Engineer: The target is an antitoxin Xre/MbcA/ParS-like toxin-binding domain-containing protein from Burkholderiaceae: MAKAHDSGKTPLSAQDEVPAEVMEALVALVQRMVAESGDPIGFDARQWLNRWLRGPVPALGGRLPVEFLHTPDGVVQITRILAGMQTGAYQ

The starting nanobody, numbered sequentially along its chain, is: QVQLQESGGGLVQAGSSLRLACAATGSSIDSYAMGWYRQAPGKQRGMVAIITVFGRTNYADSVKGRFTISRDNAKNTVYLQMNSLKPEDTATYYCHAADYGSGYSGEGAIDYWGQGTQVTVSS

In silico complex, binder last:
């Protein structure tokens, strides 16, 4: 969903847009994991997510996480990958 | 395509402190889990400290309370602060990067290693 300050620009593709509700939920998730980690100075969850969602991920067959965020099952899959970044180091 | 370069090793007396740094080039480390491993002659390489993308840390029991791993993504660098050093800490220390969430190819974690820096602790 475009923000109110969108100067008439249209996203190049619907696949490149993150639904606003989903983006806020993912930001909140990352913020919680950062806080649980001692809230390191300089970690910007939104900025990090904007980059990460648009980079290829091996667990997705090299596809971009943003491509998955338009279905509930895809959101669950991306959420699981993010959570795994926090728990994988203890396995 | 990240290259890792360790620095800060050396010869010190027991009880001293050292700070190791691992400078990364080629790509940002902000999506990598980072770690320090060490290997003494005749021993297997072992985990010393790991820090996740989001900052959660884990340490080998032998270094808890003495060593602190940290990351500075803006400088593309990971550190190991080593306090109260003991002769048993003598080893080659290696920086490690593991790609859990933004790497390429299959399911194997893509990992990268530095060349190592020597830490020698005399009694």
């Amino acid at each position: 969903m475009a923000k109110a300050h969108d100067s008439g620009k249209t996203p190049l593709s619907a696949q490149d847009e993150v639904p606003a509700e989903v983006m806020e939920a993912l930001v909140a998730l990352v913020q919680r994991m950062v806080a649980e980690s001692g809230d390191p100075i300089g970690f910007d969850a939104r900025q990090w997510l904007n980059r990460w969602l648009r980079g290829p991920v091996p667990a997705l067959g090299g596809r971009l996480p943003v491509e998955f965020l338009h279905t509930p099952d895809g959101v669950v899959q991306i959420t699981r990958i993010l959570a795994g970044m926090q728990t994988g180091a203890y396995q | 395509q990240v290259q890792l370069q360790e620095s800060g090793g050396g010869l010190v007396q027991a009880g001293s402190s050292l700070r190791l740094a691992c400078a990364a080039t080629g790509s940002s480390i902000d999506s990598y889990a980072m770690g320090w491993y060490r290997q003494a002659p005749g021993k297997q390489r072992g985990m010393v400290a790991i820090i996740t993308v989001f900052g959660r840390t884990n340490y080998a029991d032998s270094v808890k309370g003495r060593f602190t791993i940290s990351r500075d993504n803006a400088k593309n660098t990971v550190y190991l602060q080593m306090n109260s050093l003991k002769p048993e800490d003598t080893a080659t220390y290696y920086c490690h990067a593991a790609d859990y969430g933004s790497g390429y190819s299959g399911e194997g974690a893509i990992d990268y290693w530095g060349q190592g820096t020597q830490v020698t602790v005399s009694s």

Analyst: All structures and binding changes here are computed predictions, with no measurement to confirm them.

Engineer: The first trial is Arg56Lys/Ala98Leu/Ser102Leu. In the binder's CDR2, Arg56 contacts target Ser37, Gln86 and Tyr90. In CDR3, Ala98 has no stable contact and Ser102 grazes target Pro58. What happens?

Analyst: Predicted binding is reduced, so the starting design remains the current lead. Leu102 rests on target Ala59, but Lys56 loses the packing and hydrogen bond with target Tyr90. That loss may contribute, though no substitution is isolated.

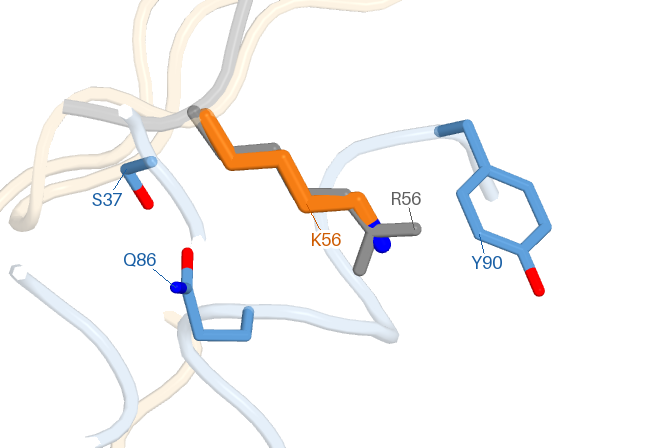
Arg56Lys near target Ser37, Gln86 and Tyr90, with the old side chain gray, the new one orange and target residues blue. Throughout, dashed lines are the polar contacts of just the one model drawn; some don't hold up in repeat predictions, and the text doesn't count them.

Engineer: And Ala33Ser/Tyr100Pro/Ser102Leu? Ala33 in CDR1 has no lasting contact, while Tyr100 in CDR3 brushes target Met85 and Gly88, and Ser102 target Pro58.

Analyst: This is predicted to impair binding. Pro100 packs against target Met85, but the other two find no partner and the binder shifts, perhaps because proline reshapes CDR3.

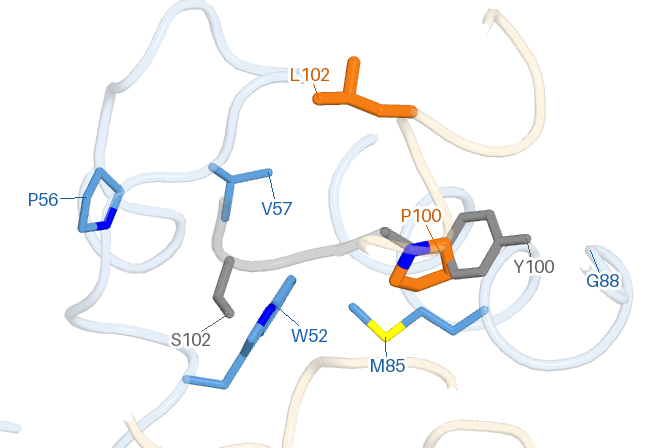
Tyr100Pro/Ser102Leu with target Trp52, Val57, Met85 and Gly88.

Engineer: Next is Ser31Lys/Phe54Met/Gly101Asn. Phe54 in CDR2 sits among target Val30, Met33, Val34, Phe43, Trp48, Met85 and Gln86. Ser31 in CDR1 skims target Trp48 and Trp52, and Gly101 in CDR3 target Val57.

Analyst: Predicted binding is greatly reduced, and the binder cannot be placed reliably. Flexible methionine may fill that hydrophobic pocket less well than a flat ring, though the other substitutions could contribute.

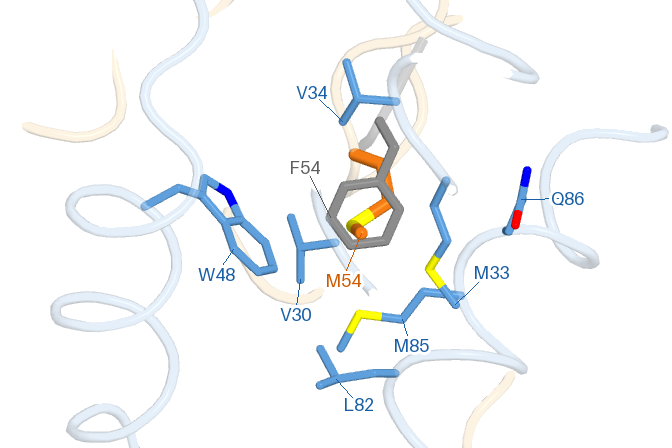
Phe54Met among target Val30, Met33, Val34, Trp48 and Met85.

Engineer: What about Thr52Lys/Gly55Gln/Gly101Met? In CDR2, Thr52 hydrogen-bonds to target Gln86 and Gly55 grazes target Ser37 and Pro40. Gly101 skims target Val57.

Analyst: Predicted binding is reduced. Lys52 and Gln55 bond to the target backbone at Gly88 and Asp39 respectively, and Met101 meets target Trp52, Ile81 and Met85. However, the binder shifts and loses its bonds to target Ser37 and Gln86, which probably outweighs those gains.

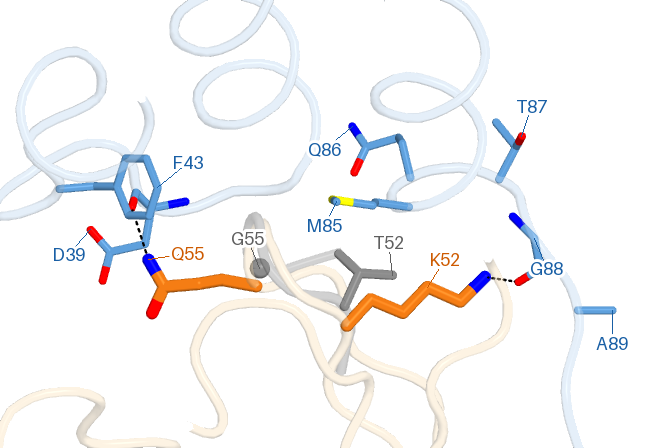
Thr52Lys/Gly55Gln with target Asp39, Gln86 and Gly88.

Engineer: How does Phe54Tyr/Gly101Arg fare, changing the ring in the pocket and the glycine by target Val57?

Analyst: It is predicted to impair binding severely, with no dependable placement. Burying tyrosine's hydroxyl among nonpolar side chains may be costly, and arginine may crowd its surroundings.

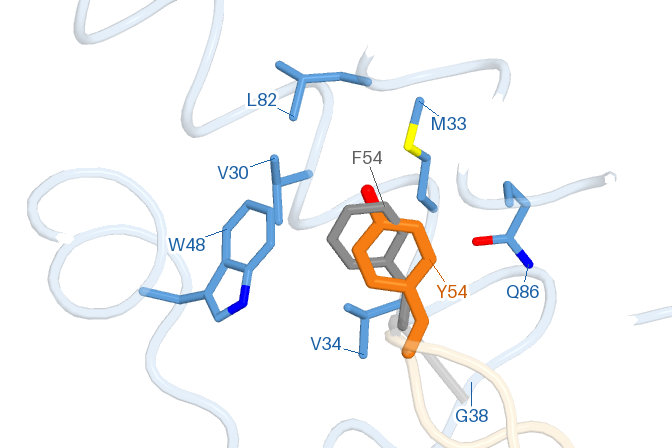
Phe54Tyr among target Val30, Met33, Val34, Trp48 and Leu82.

Engineer: Gly101Phe/Ser102Leu/Gly106Ile lies within CDR3. The first two residues lightly touch target Val57 and Pro58, and Gly106 has no regular partner.

Analyst: Predicted binding is sharply reduced. No trustworthy complex emerges, so contacts cannot explain it. The loop may not accommodate so much added bulk.

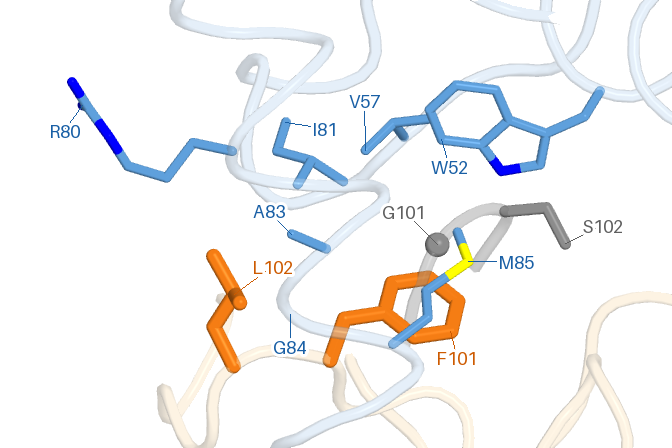
Gly101Phe/Ser102Leu laid onto the earlier design's pose, near target Trp52, Val57, Ile81 and Met85.

Engineer: And Tyr100Leu/Gly103Phe? Tyr100 brushes target Met85 and Gly88, while Gly103 makes no consistent contact.

Analyst: The pair is predicted to impair binding greatly. Leu100 packs against target Gly88 and Ala89, Phe103 grazes target Gln91, and binder Ser105 gains target Ala59. These contacts do not explain the loss.

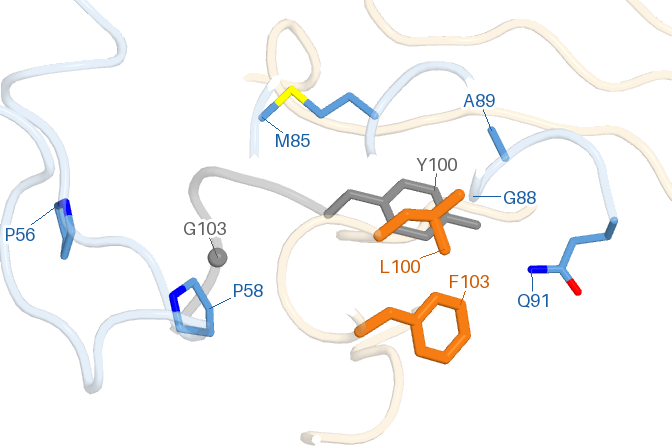
Tyr100Leu/Gly103Phe with target Met85, Gly88, Ala89 and Gln91.

Engineer: What about Arg56Lys/Gly101Ser/Gly106Arg? Arg56 contacts target Ser37, Gln86 and Tyr90, Gly101 skims target Val57, and Gly106 lacks a stable partner.

Analyst: Predicted binding is improved, making this the current lead. Lys56 again gives up target Tyr90, so that loss is evidently tolerable, and Arg106 has no settled contact. Ser101 lightly touches target Val57, Pro58, Ala59, Ile81 and Met85. A small side chain may suit that space, but credit belongs to the combination.

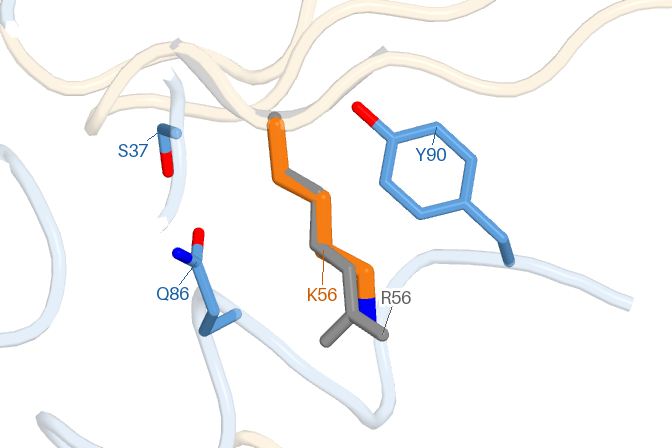
Arg56Lys beside target Ser37, Gln86 and Tyr90.

Engineer: On that design comes Asp30Ile/Met34Ile/Gly103Glu. Asp30 in CDR1 contacts target Trp48 and forms a salt bridge with target Arg51. Met34 has no lasting contact, and Gly103 now brushes target Gly84, Met85 and Gly88.

Analyst: Predicted binding is greatly reduced. Ile30 packs against target Arg51 and Trp52, Glu103 grazes target Arg80 and Ile81, and Ile34 stays uninvolved. The binder shifts, gaining some contacts but separating Thr52 from target Gln86 and Phe54 from target Val30. Those losses may be responsible.

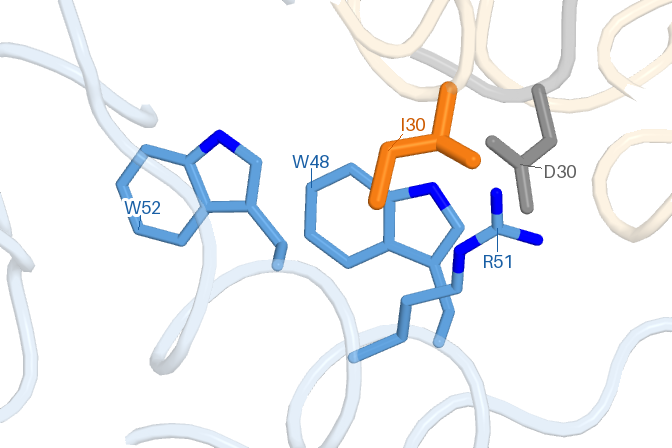
Asp30Ile beside target Trp48, Arg51 and Trp52.

Engineer: And Ile51Glu/Phe54Asn/Gly103Leu? Ile51 in CDR2 skims target Tyr90, Phe54 fills the pocket, and Gly103 lies by target Met85.

Analyst: These are predicted to impair binding severely, leaving no reliable arrangement. Small, polar asparagine is probably a poor match for the pocket, though it is not tested alone.

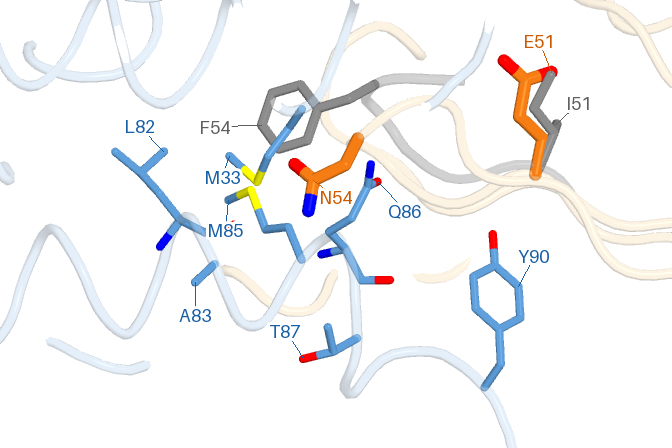
Ile51Glu/Phe54Asn laid onto the earlier design's pose, near target Met33, Met85, Gln86 and Tyr90.

Engineer: Next is Gly55Tyr/Lys56Asp/Asp99Leu. Gly55 grazes target Ser37 and Pro40, Lys56 contacts target Ser37 and Gln86, and Asp99 in CDR3 brushes target Pro58.

Analyst: Predicted binding is much reduced. Tyr55 rests on target Pro40 and Phe43, Leu99 on target Pro58, and Asp56 keeps lysine's contacts. The binder shifts, but the contacts offer no clear cause.

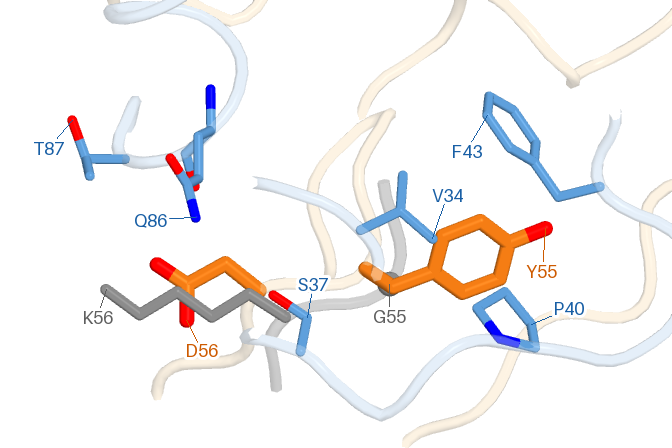
Gly55Tyr/Lys56Asp with target Ser37, Pro40, Phe43 and Gln86.

Engineer: How about Thr52Ile/Lys56Ser? Both old residues touch target Gln86, with Thr52 also against target Tyr90 and Lys56 bonded to target Ser37.

Analyst: Predicted binding is strongly reduced, and the binder's position becomes uncertain. Isoleucine lacks threonine's hydroxyl and serine lacks lysine's reach, so the hold on target Gln86 may weaken from both sides.

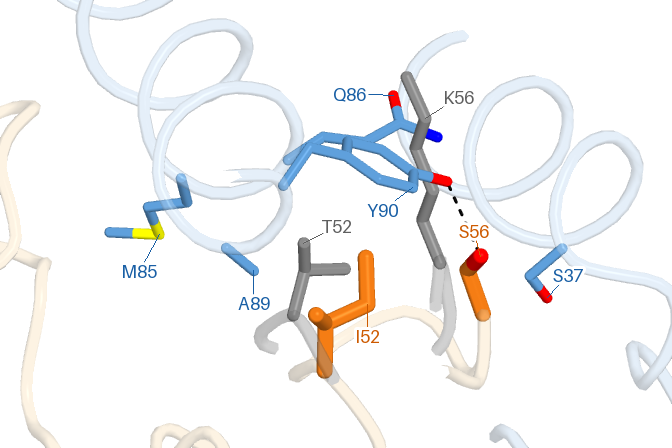
Thr52Ile/Lys56Ser with target Ser37, Gln86 and Tyr90.

Engineer: And Tyr32Lys/Asp99Leu/Tyr100Pro? Tyr32 in CDR1 has no stable contact, Asp99 grazes target Pro58, and Tyr100 target Met85.

Analyst: This trial is predicted to impair binding. Leu99 and Pro100 pack more closely against those same partners, and Lys32 finds none. Binder Asp30 loses its packing against target Trp48, suggesting a disturbed CDR1.

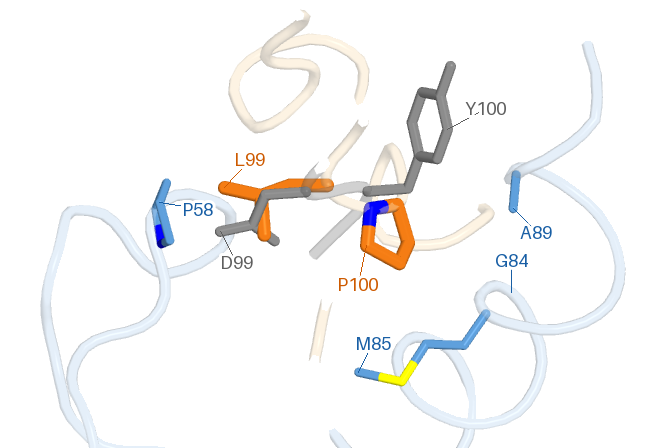
Asp99Leu/Tyr100Pro near target Pro58 and Met85.

Engineer: What of Ile50Phe/Asn58Lys/Ser105Gln? In CDR2, Ile50 rests on target Tyr90 and Asn58 skims target Gln91. Ser105 has no regular partner.

Analyst: Predicted binding is essentially unchanged, and the current lead stays. None of the new residues holds a target contact, suggesting that the lost ones contribute little here.

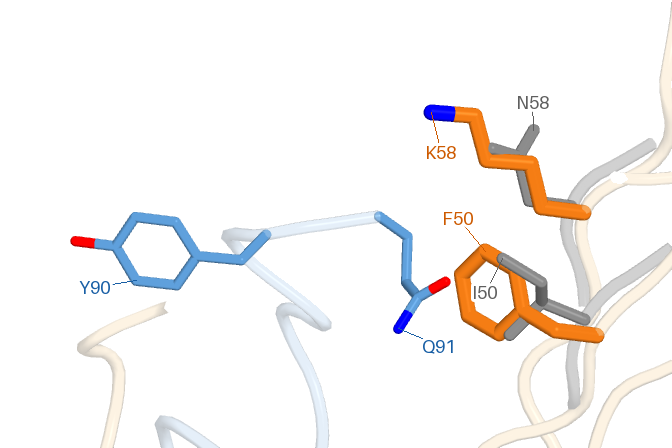
Ile50Phe/Asn58Lys near target Tyr90 and Gln91.

Engineer: How does Ile51Tyr/Tyr100Trp do? Ile51 lightly touches target Tyr90, and Tyr100 target Met85.

Analyst: Predicted binding is greatly reduced. Tyr51 hydrogen-bonds to target Asp39, Trp100 rests on target Met85 and Ala89, and binder Phe54 reaches target Leu82. Binder Thr52 loses its packing against target Gln86, hinting that the larger rings disturb the fit, though the contacts hardly explain so large a drop.

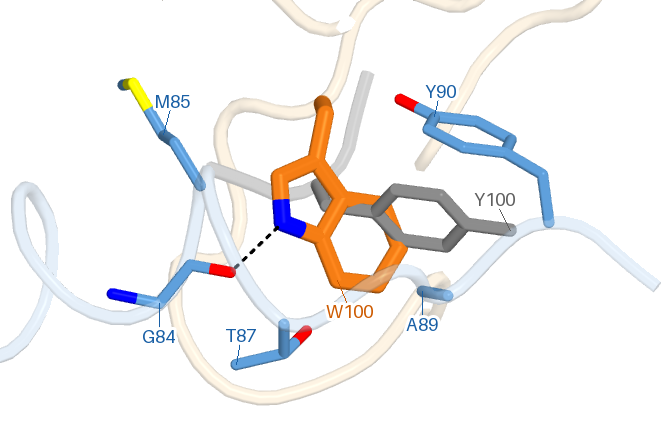
Tyr100Trp near target Met85, Ala89 and Tyr90.

Engineer: And Ala33Val/Lys56Gly/Tyr104Gly? Ala33 skims target Ala89, Lys56 contacts target Ser37 and Gln86, and Tyr104 in CDR3 grazes target Arg80.

Analyst: They are predicted to impair binding severely, and no credible complex appears. Gly56 has no side chain to lay against target Gln86, and the two glycines may loosen their loops.

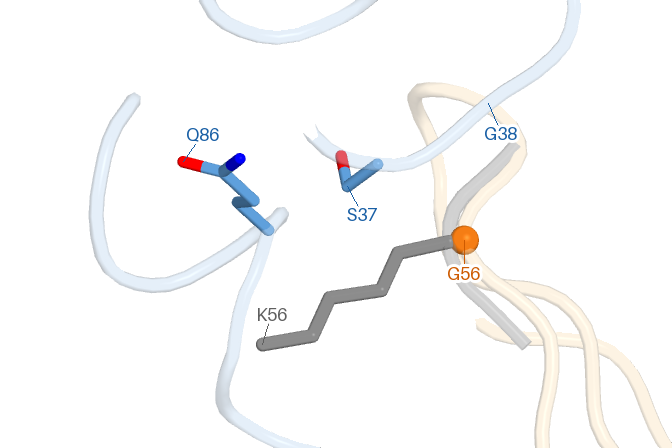
Lys56Gly beside target Ser37, Gly38 and Gln86.

Engineer: Next is Ile50Arg/Val53Pro/Tyr100Pro. Ile50 lies against target Tyr90, Val53 in CDR2 against target Trp48, and Tyr100 brushes target Met85.

Analyst: The set is predicted to improve binding and joins the current lead. Arg50 keeps target Tyr90, Pro53 lightly touches target Phe43, Trp48 and Met85, and Pro100 packs against that methionine. Binder Ser31 and Asp99 gain packing with target Trp48 and Pro58 respectively. The prolines may steady the loops, but Tyr100Pro also appears in two losing trials, so any benefit seems to depend on context.

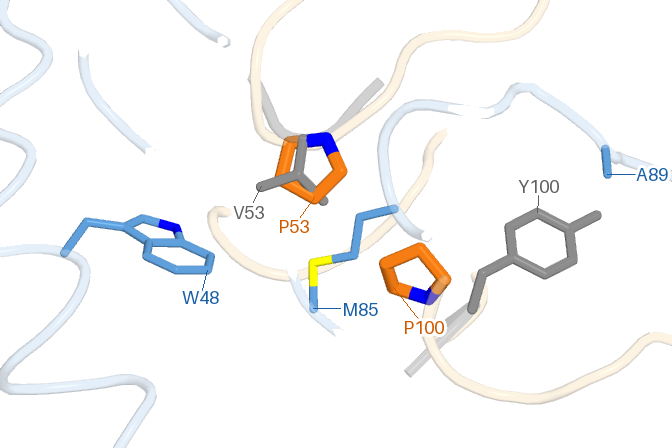
Val53Pro/Tyr100Pro with target Trp48, Met85 and Ala89.

Engineer: What about Phe54Ile/Ser102Thr/Arg106Lys? Phe54 still occupies the pocket, Ser102 grazes target Pro58, and Arg106 has no stable contact.

Analyst: Predicted binding is sharply reduced, with the binder's placement unresolved. Isoleucine is nonpolar but branched and smaller, so the pocket may need the ring's shape as well as its hydrophobicity. The other two substitutions cannot be ruled out.

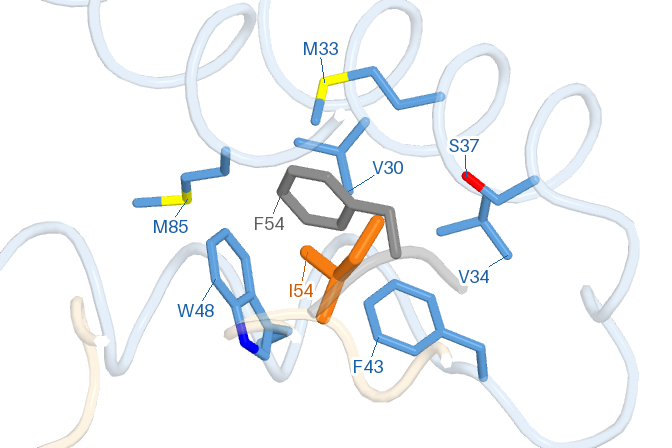
Phe54Ile among target Val30, Met33, Val34, Phe43, Trp48 and Met85.

Engineer: And Asp30Tyr/Ala33Thr? Asp30 contacts target Trp48 and pairs with target Arg51, while Ala33 now skims target Tyr90.

Analyst: Predicted binding is improved, and both enter the current lead. Tyr30 gives up the salt bridge but keeps its backbone bond to target Trp48, packs against target Trp48, Arg51 and Trp52, and hydrogen-bonds to the backbone of target Trp52. Thr33 brushes target Met85 and binder Ser101 now packs against it, while binder Ser31 loses its packing on target Trp48. A broad ring with a hydroxyl may cover this aromatic patch better than aspartate or isoleucine, though neither substitution is isolated.

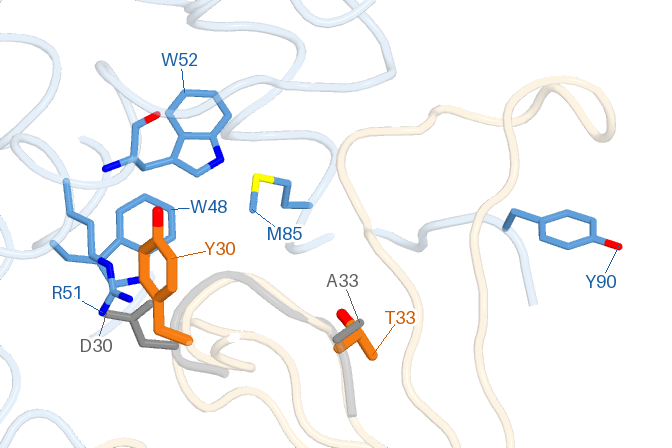
Asp30Tyr/Ala33Thr with target Trp48, Arg51, Trp52, Met85 and Tyr90.

Engineer: Which design is best overall?

Analyst: The current lead, carrying Asp30Tyr/Ala33Thr/Ile50Arg/Val53Pro/Arg56Lys/Tyr100Pro/Gly101Ser/Gly106Arg. Its predicted binding is greatly improved over the start, and its interface is modelled with confidence. Its sequence is: QVQLQESGGGLVQAGSSLRLACAATGSSIYSYTMGWYRQAPGKQRGMVARITPFGKTNYADSVKGRFTISRDNAKNTVYLQMNSLKPEDTATYYCHAADPSSGYSREGAIDYWGQGTQVTVSS

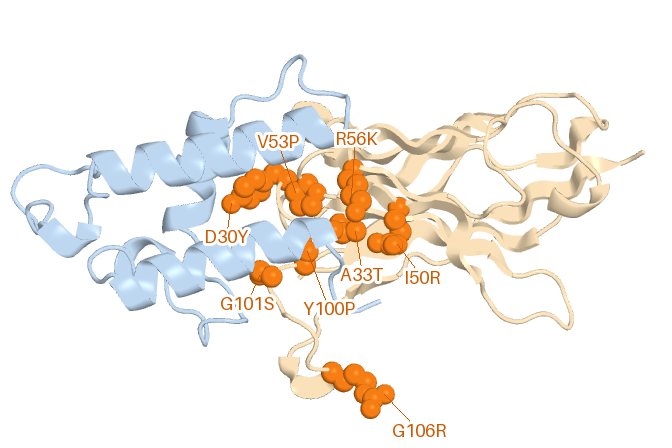
The final complex, with the target pale blue, the binder pale orange and side chains that differ from the start as orange spheres.

Engineer: What does this target want from a binder?

Analyst: The predictions favor phenylalanine at binder position 54, in the pocket lined by target Val30, Met33, Val34, Phe43, Trp48 and Met85. Beside it, they favor Thr52, hydrogen-bonded to target Gln86, and a long, positively charged residue at 56 that packs on that glutamine while its backbone bonds to target Ser37. The preferred combinations also place Tyr30 across target Trp48, Arg51 and Trp52, and compact Pro100 and Ser101 against target Met85. In the final model, binder Arg106 and Ala109 rest on target Tyr90, and binder framework Tyr37 bonds to target Gln91.

The predictions disfavor replacing binder Phe54 or Thr52, putting a short side chain at 56, or adding bulk at 55, 101 or 103. Extra contacts do not appear to pay when the binder shifts to make them. Because every trial changes several residues, each single-position preference remains an inference.